User: The target is endoribonuclease YbeY from Aeromonas salmonicida.

Target sequence: MSVTLDLQLACADTDGLPGEAQLQGWLDGTILGFQEEAEVTVRIVDEAESRELNLTYRGKDKPTNVLSFPFEAPPGMELPLLGDLVICRQVVEQEATEQNKPLEAHWAHMVVHGSLHLLGYDHIEDDEAEEMEQLERDIMQELGFADPYLNDEE

Starting minibinder: DYYEELKERLANIIRKLKKENPEKWFKLMGISFRLVPVEDSDDEDDYEYEVTIGRSTGRVPAEDDIDAVIDGLISYLYSVLDELKNN

The two are predicted to dock like this:
């Protein structure tokens, strides 16, 4: 079984982006432990579109690494559409450099993080944040990556 | 069963809107569906879908005819997209 990936490359330069097979593996590794069927749109964008959407939906006039748009099906229906991720390549690339992380690992973390939001997890309360971060560590480890939060402490 | 067909047709419409108009899809500010009683109906078992996209809300009858329900949902979704085109 696999997640249905709808990949939209909406950036001017597509060099250096993760391949479709990488994205597929990260979605599968995150979502299939929770649902047997899911369809996710991953849209990779430049700063201008990220900034516009972040301003529209979160009131912040700056680009951000990933925006998650969960889909809620009509009552009484079960649709395989889980939602959409919009990922700004420049922010991901900049954060990987600033945090001294392998770029592939940071891309994977953004997809894992965004997918957990589509599944209904949240970072608002401290205990919710700890639960979600532990899921991220576990999933990232299964995918073969280091702990994404290791460098958040001195 | 007719609910399975409805589900698949609705998913396909959403997939089509995403692929044909991706920038406008993300400007819709979310989509939600609720099943609500019909106002002013003599039959308290009459229901309709309340479809909310951004600030726009529309009503589509929840009928047994799957084509009519899907046509209503499609028509409403495209009317919102046309409003976005013209603004």
């Amino acid at each position: 079984m696999s997640v249905t990936l709808d990949l939209q490359l909406a950036c001017a330069d597509t060099d250096g982006l993760p391949g479709e097979a990488q994205l597929q593996g990260w979605l599968d590794g995150t979502i299939l432990g929770f649902q047997e069927e899911a369809e996710v749109t991953v849209r990779i964008v430049d700063e201008a579109e990220s900034r516009e959407l972040n301003l529209t939906y979160r009131g912040k006039d700056k680009p951000t690494n990933v925006l998650s748009f969960p889909f809620e099906a009509p009552p009484g229906m079960e649709l395989p559409l889980l939602g959409d991720l919009v990922i700004c390549r420049q922010v991901v690339e900049q954060e990987a450099t600033e945090q001294n992380k392998p770029l592939e690992a940071h891309w994977a973390h953004m997809v894992v993080h965004g997918s957990l939001h589509l599944l209904g997890y949240d970072h608002i309360e401290d205990d919710e944040a700890e639960e979600m971060e532990q899921l991220e560590r576990d999933i990232m480890q299964e995918l073969g990556f280091a702990d994404p939060y290791l460098n958040d402490e001195e | 069963d007719y609910y399975e067909e409805l589900k698949e047709r609705l998913a396909n419409i959403i997939r089509k809107l995403k692929k044909e108009n991706p920038e406008k899809w993300f400007k819709l500010m979310g989509i939600s569906f609720r099943l609500v009683p019909v106002e002013d109906s003599d039959d308290e078992d009459d229901y309709e879908y309340e479809v909310t996209i951004g600030r726009s809300t529309g009503r589509v009858p929840a009928e047994d005819d799957i084509d009519a329900v899907i046509d209503g949902l499609i028509s409403y979704l495209y009317s919102v997209l046309d409003e976005l085109k013209n603004n």

All structures and binding effects here are model predictions, so experiments might show something different.

The first mutant combines K7Q and R34L. Binder Lys7, in helix 1, touches target Leu79, while Arg34, in strand 1, has no lasting contact. Is this a weaker or stronger partner?

Advisor: Weaker, the predictions suggest, so the start remains the working design. Gln7 reaches target Met77, Glu78 and Leu79, hydrogen-bonding to the Glu78 backbone. However, binder Phe26 loses target Leu53, Tyr57 and Phe69, which may outweigh that gain. Neither edit can be blamed alone.

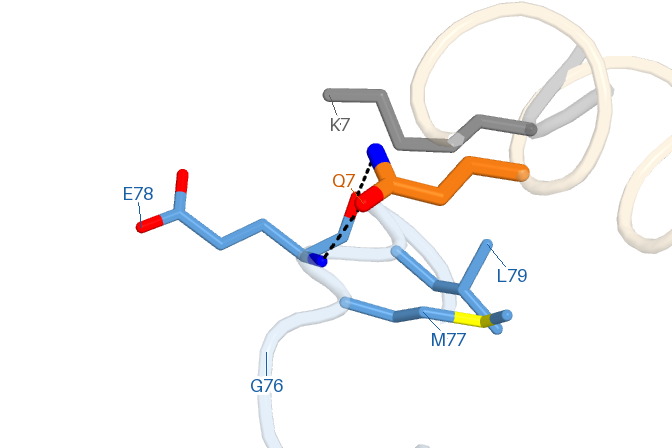
K7Q, with the old side chain gray, the new one orange, and target Gly76, Met77, Glu78 and Leu79 blue. The close-ups each come from a single predicted structure, whose polar contacts are dashed; the text counts only contacts that most of the models share.

User: Binder Tyr49, in strand 2, rests against target Pro74 and Met77. True or false: Y49L changes binding very little.

Advisor: False; predicted binding deteriorates. Leu49 only grazes target Pro74, probably lacking the ring's reach to cover this loop.

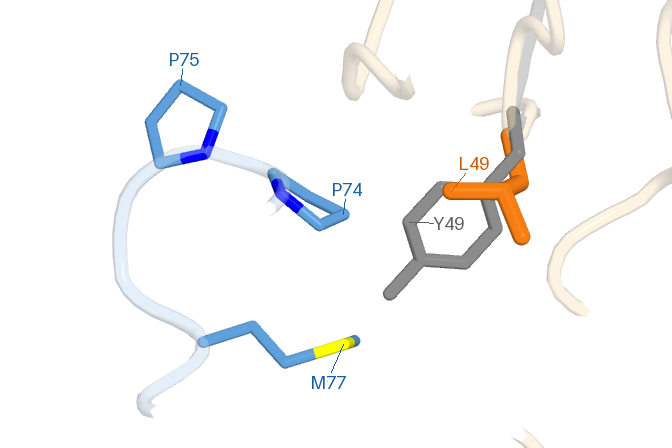
Y49L beside target Pro74, Pro75 and Met77.

User: Binder loop residue Met29 touches target Thr56 and Tyr57, with a backbone hydrogen bond to the latter. Binder Ile74, in helix 3, has no steady contact. Categorise M29P with I74A: affinity-enhancing, affinity-reducing or affinity-neutral.

Advisor: Affinity-enhancing, as modelled, and both edits enter the working design. Pro29 sits against target Leu53, Tyr57 and Phe69, taking over contacts from binder Phe26, which gains target Thr41. Binder Ile31 adds a backbone hydrogen bond with target Glu72. Proline's rigid ring may suit this hydrophobic patch, though the edits' effects are not separated.

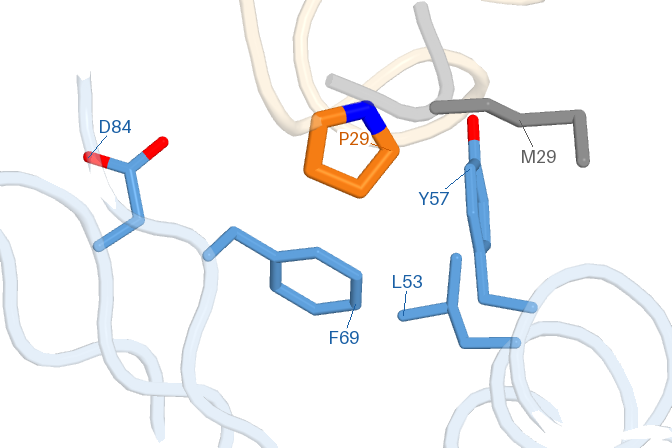
M29P near target Leu53, Tyr57 and Phe69, with the old binder laid onto the new pose.

User: Binder Lys7 now touches target Met77 and Leu79. Does K7L make a weaker or stronger partner?

Advisor: Slightly stronger, by prediction, so it is carried forward. Leu7 keeps both contacts, and its uncharged side chain plausibly suits these nonpolar neighbours better.

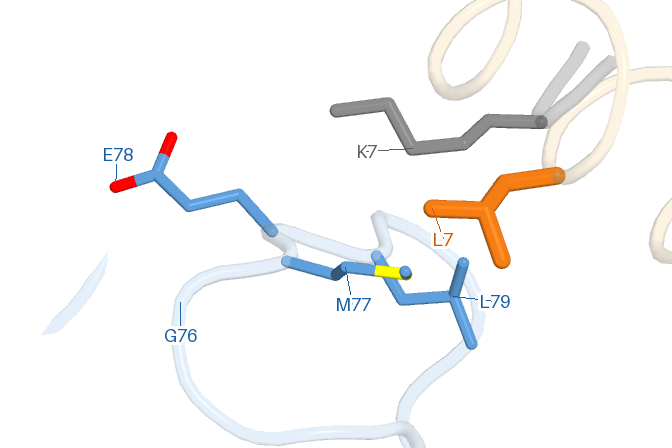
K7L beside target Met77, Glu78 and Leu79.

User: Binder Tyr3, in helix 1, leans on target Met77. True or false: compared with the working design, Y3L changes binding very little.

Advisor: True, as computed, and Tyr3 stays. Leu3 also meets target Met77, so that contact apparently needs no aromatic ring.

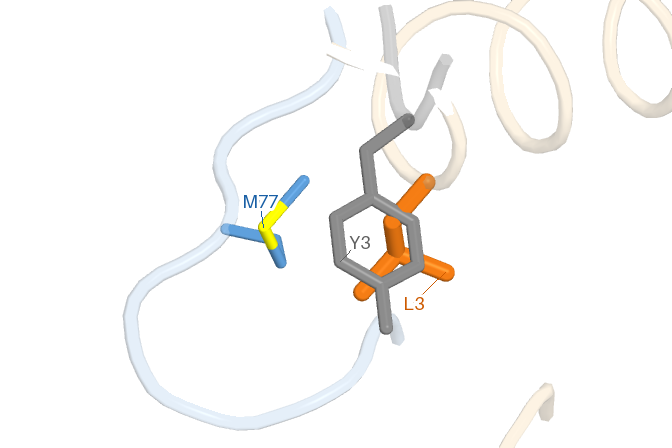
Y3L beside target Met77.

User: Binder Pro29 lies against target Leu53, Tyr57 and Phe69. How would you categorise P29Y?

Advisor: Strongly affinity-reducing, in the predictions. Tyr29 keeps those partners and adds target Val86, which binder Phe26 loses. The bulky ring may crowd its neighbour.

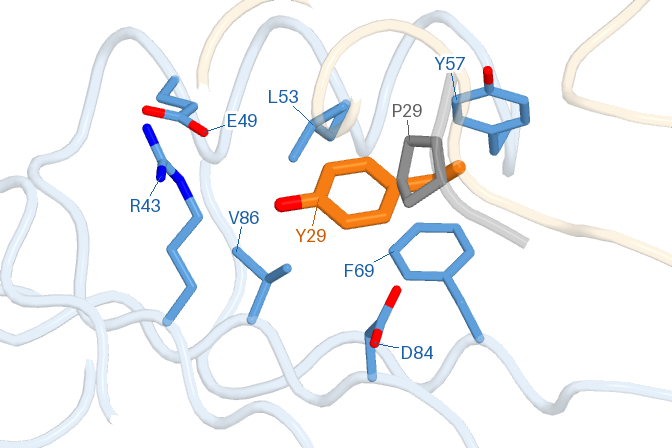
P29Y among target Leu53, Tyr57, Phe69 and Val86.

User: Binder Ala11, in helix 1, touches target Leu81, and binder loop residue Gly30 skims target Phe69, Pro70 and Asp84. Is the mutant with A11V and G30L weaker or stronger?

Advisor: Much weaker, as modelled. Val11 keeps target Leu81 and Leu30 meets target Phe71, but binder Leu10 and Ile14 lose that ring. Leu30 may displace them, although Val11 could also contribute.

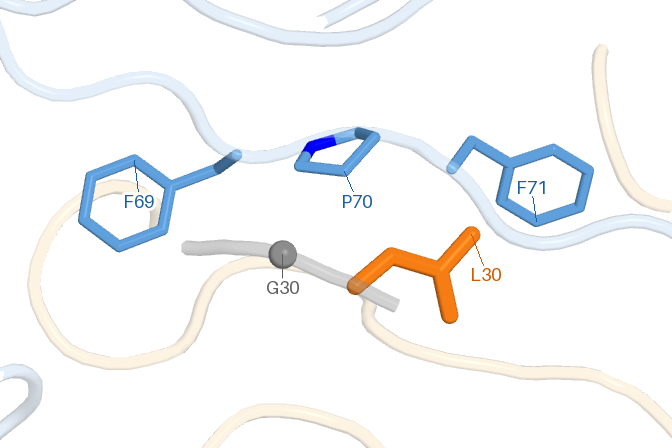
G30L beside target Phe69, Pro70 and Phe71.

User: Binder Phe26, in helix 2, contacts target Thr41, Arg43, Asp84 and Val86, while Pro29 covers the target's Tyr57 patch. True or false: F26I with P29G changes little.

Advisor: False; predicted binding deteriorates sharply. The binder sits differently, with Ile26 on target Pro74 and Gly29 hardly touching. Shrinking both side chains probably removes the anchors for the earlier pose.

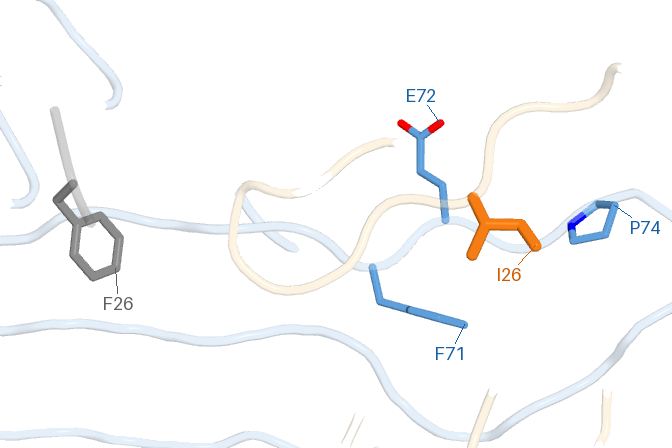
F26I near target Phe71, Glu72 and Pro74, with the old binder laid onto the new pose.

User: Binder loop residue Ile31 rests on target Phe71 and forms backbone hydrogen bonds with target Pro70 and Glu72. Which category fits I31R?

Advisor: Affinity-reducing, by a large computed margin. Arg31 meets target Phe69 instead, and both bonds disappear. A long, charged side chain seems ill suited to this nonpolar spot.

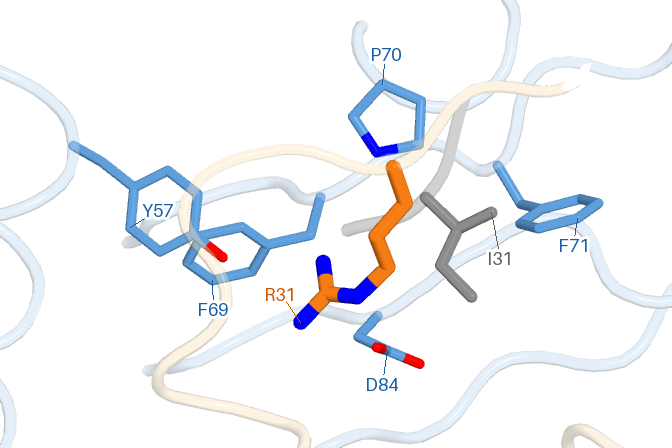
I31R beside target Phe69, Pro70 and Phe71.

User: At that same contact with target Phe71, is I31V weaker or stronger?

Advisor: Apparently neither, going by the predictions, so Ile31 stays. Val31 retains target Phe71 and the backbone bond with Glu72, suggesting that a smaller branched hydrophobe suffices.

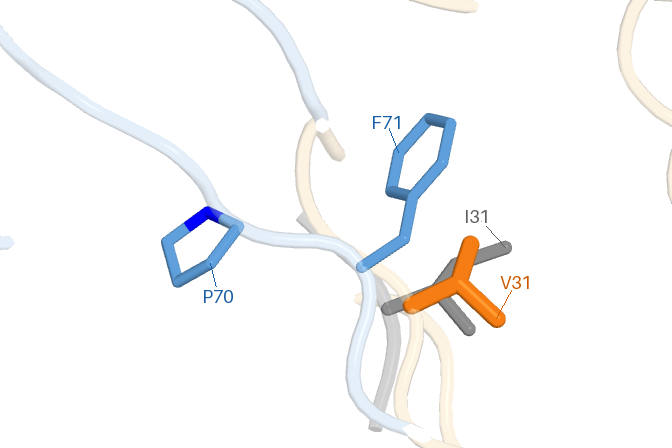
I31V beside target Pro70 and Phe71.

User: Binder Lys18, in helix 1, hydrogen-bonds to target Thr41 and forms a salt bridge with Asp84. True or false: K18R makes little difference.

Advisor: False; modelled binding worsens. Arg18 keeps the salt bridge and touches target Phe71 but loses the Thr41 bond, and binder Phe26 also leaves Thr41. Arginine's broader tip may fit poorly despite carrying the same charge.

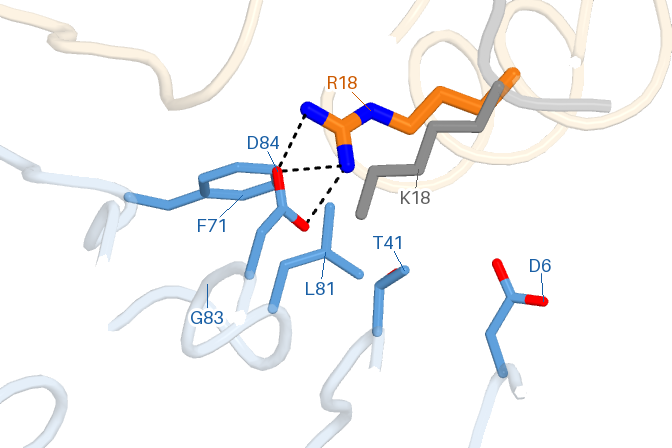
K18R among target Thr41, Phe71 and Asp84.

User: Binder Lys27, in helix 2, brushes target Glu52, Leu53 and Tyr57, while Ile31 holds target Pro70, Phe71 and Glu72. Categorise K27M with I31Y.

Advisor: Strongly affinity-reducing, by prediction. Met27 makes no lasting contact. Tyr31 keeps target Phe71 but loses both backbone bonds, and binder Pro29 leaves target Leu53 and Phe69. Tyrosine may shift the loop, though its share of the loss is uncertain.

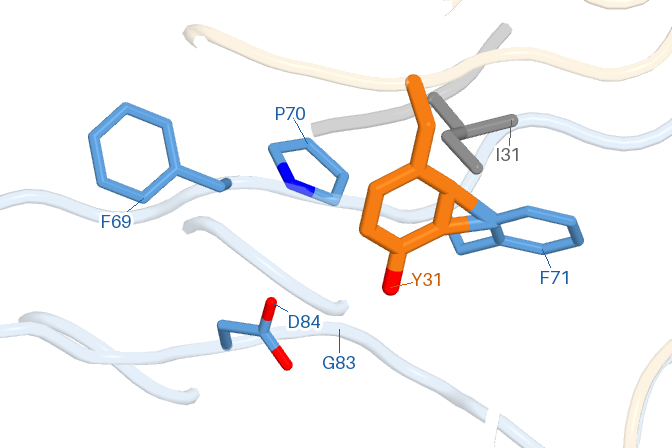
I31Y beside target Phe69, Pro70 and Phe71.

User: Binder Lys27 only skims the target helix around Glu52. Is K27E a weaker or stronger partner?

Advisor: Weaker, as computed. Glu27 gains a backbone hydrogen bond to target Tyr57 while binder Pro29 loses its own. Repulsion from target Glu52 is a plausible cause.

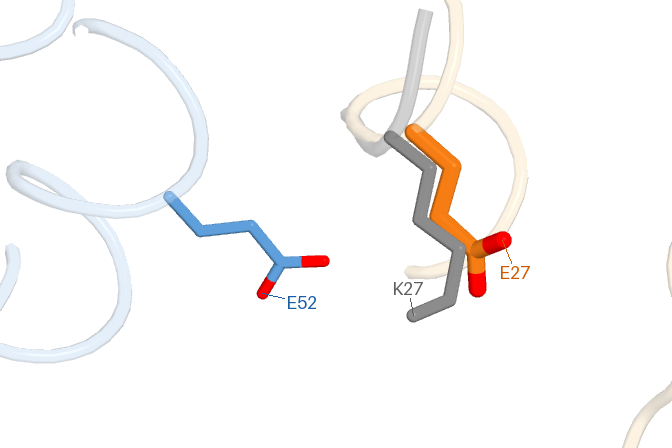
K27E near target Glu52.

User: Back to binder Ile31, on target Phe71. True or false: I31W changes binding very little.

Advisor: False; binding is expected to deteriorate. Trp31 keeps both backbone bonds and target Phe71, and adds Leu79. These contacts do not explain the decline, though the surviving bonds may be why it is milder than with arginine.

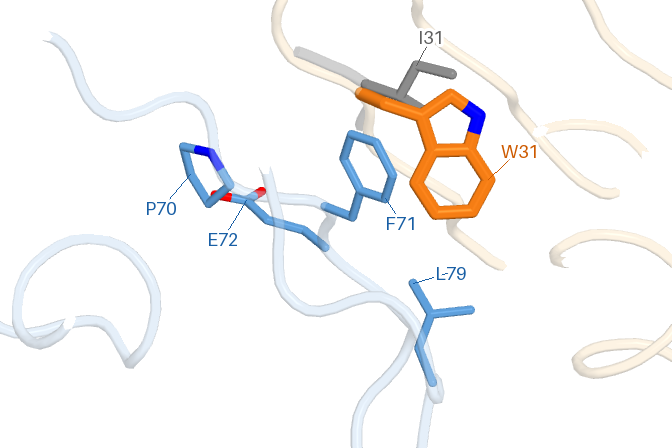
I31W among target Pro70, Phe71, Glu72 and Leu79.

User: Categorise P29G alone, replacing the binder ring that touches target Leu53, Tyr57 and Phe69.

Advisor: Strongly affinity-reducing, in the model. No reliable pose emerges, so new contacts cannot be described. Glycine probably sacrifices both packing and loop rigidity.

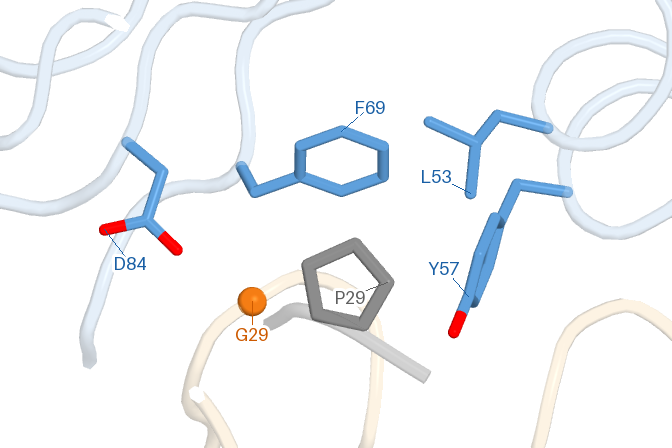
P29G with target Leu53, Tyr57, Phe69 and Asp84.

User: F26G removes the binder ring lying on target Thr41, Arg43, Asp84 and Val86. Weaker or stronger?

Advisor: Far weaker, the predictions indicate. Gly26 scarcely reaches the target, binder Pro29 loses target Leu53, and binder Ile31 loses target Phe71. The ring appears to help seat the adjoining loop.

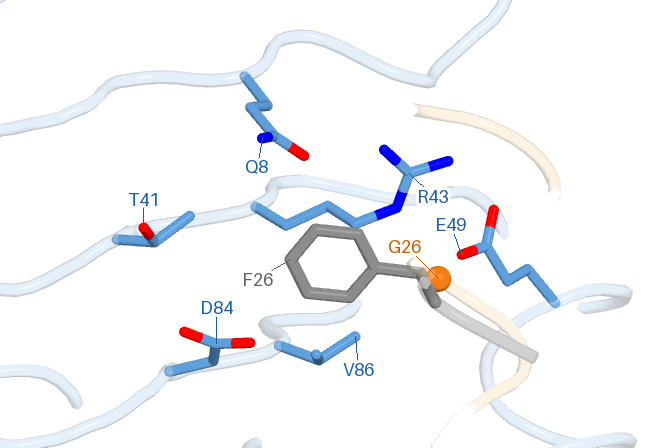
F26G near target Thr41, Arg43, Asp84 and Val86.

User: Binder Trp25, in helix 2, hydrogen-bonds to target Asp84. True or false: W25F changes binding very little.

Advisor: False; predicted binding improves, and the edit joins the working design. Phe25 loses the bond and only grazes target Asp84, so the contacts leave the gain unexplained. The smaller ring may simply be easier to accommodate.

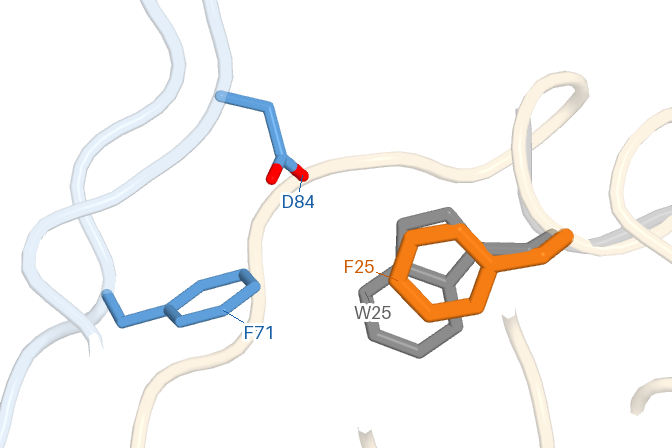
W25F near target Phe71 and Asp84.

User: Which design is best overall?

Advisor: The one carrying K7L, W25F, M29P and I74A. It is predicted to bind far better than the start, with moderate confidence in its interface.

Final sequence: DYYEELLERLANIIRKLKKENPEKFFKLPGISFRLVPVEDSDDEDDYEYEVTIGRSTGRVPAEDDIDAVIDGLASYLYSVLDELKNN

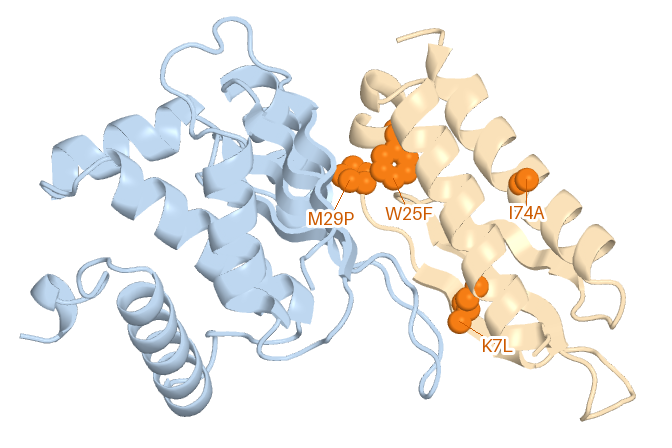
The final complex, with the target pale blue, the binder pale orange and the changed side chains as orange spheres.

User: What does this target want from a binder?

Advisor: The predictions favor a closely fitted, largely hydrophobic centre. That means an aromatic Phe26 over target Thr41, Arg43, Asp84 and Val86, a compact Pro29 against target Leu53, Tyr57 and Phe69, and isoleucine or valine at binder position 31 on target Phe71. The backbones of binder Ile31 and Phe33 pair with target Glu72.

Around that centre, they favor binder Phe25, Tyr49 and, slightly, Leu7. Binder Ile14 covers target Phe71 and Leu81, while binder Arg15 and Lys18 form salt bridges with target Glu39 and Asp84, respectively.

In the binder, they disfavor glycine at 26 or 29, tyrosine at 29, bulky replacements at 31, arginine at 18, glutamate at 27, and enlarging 11 and 30 together.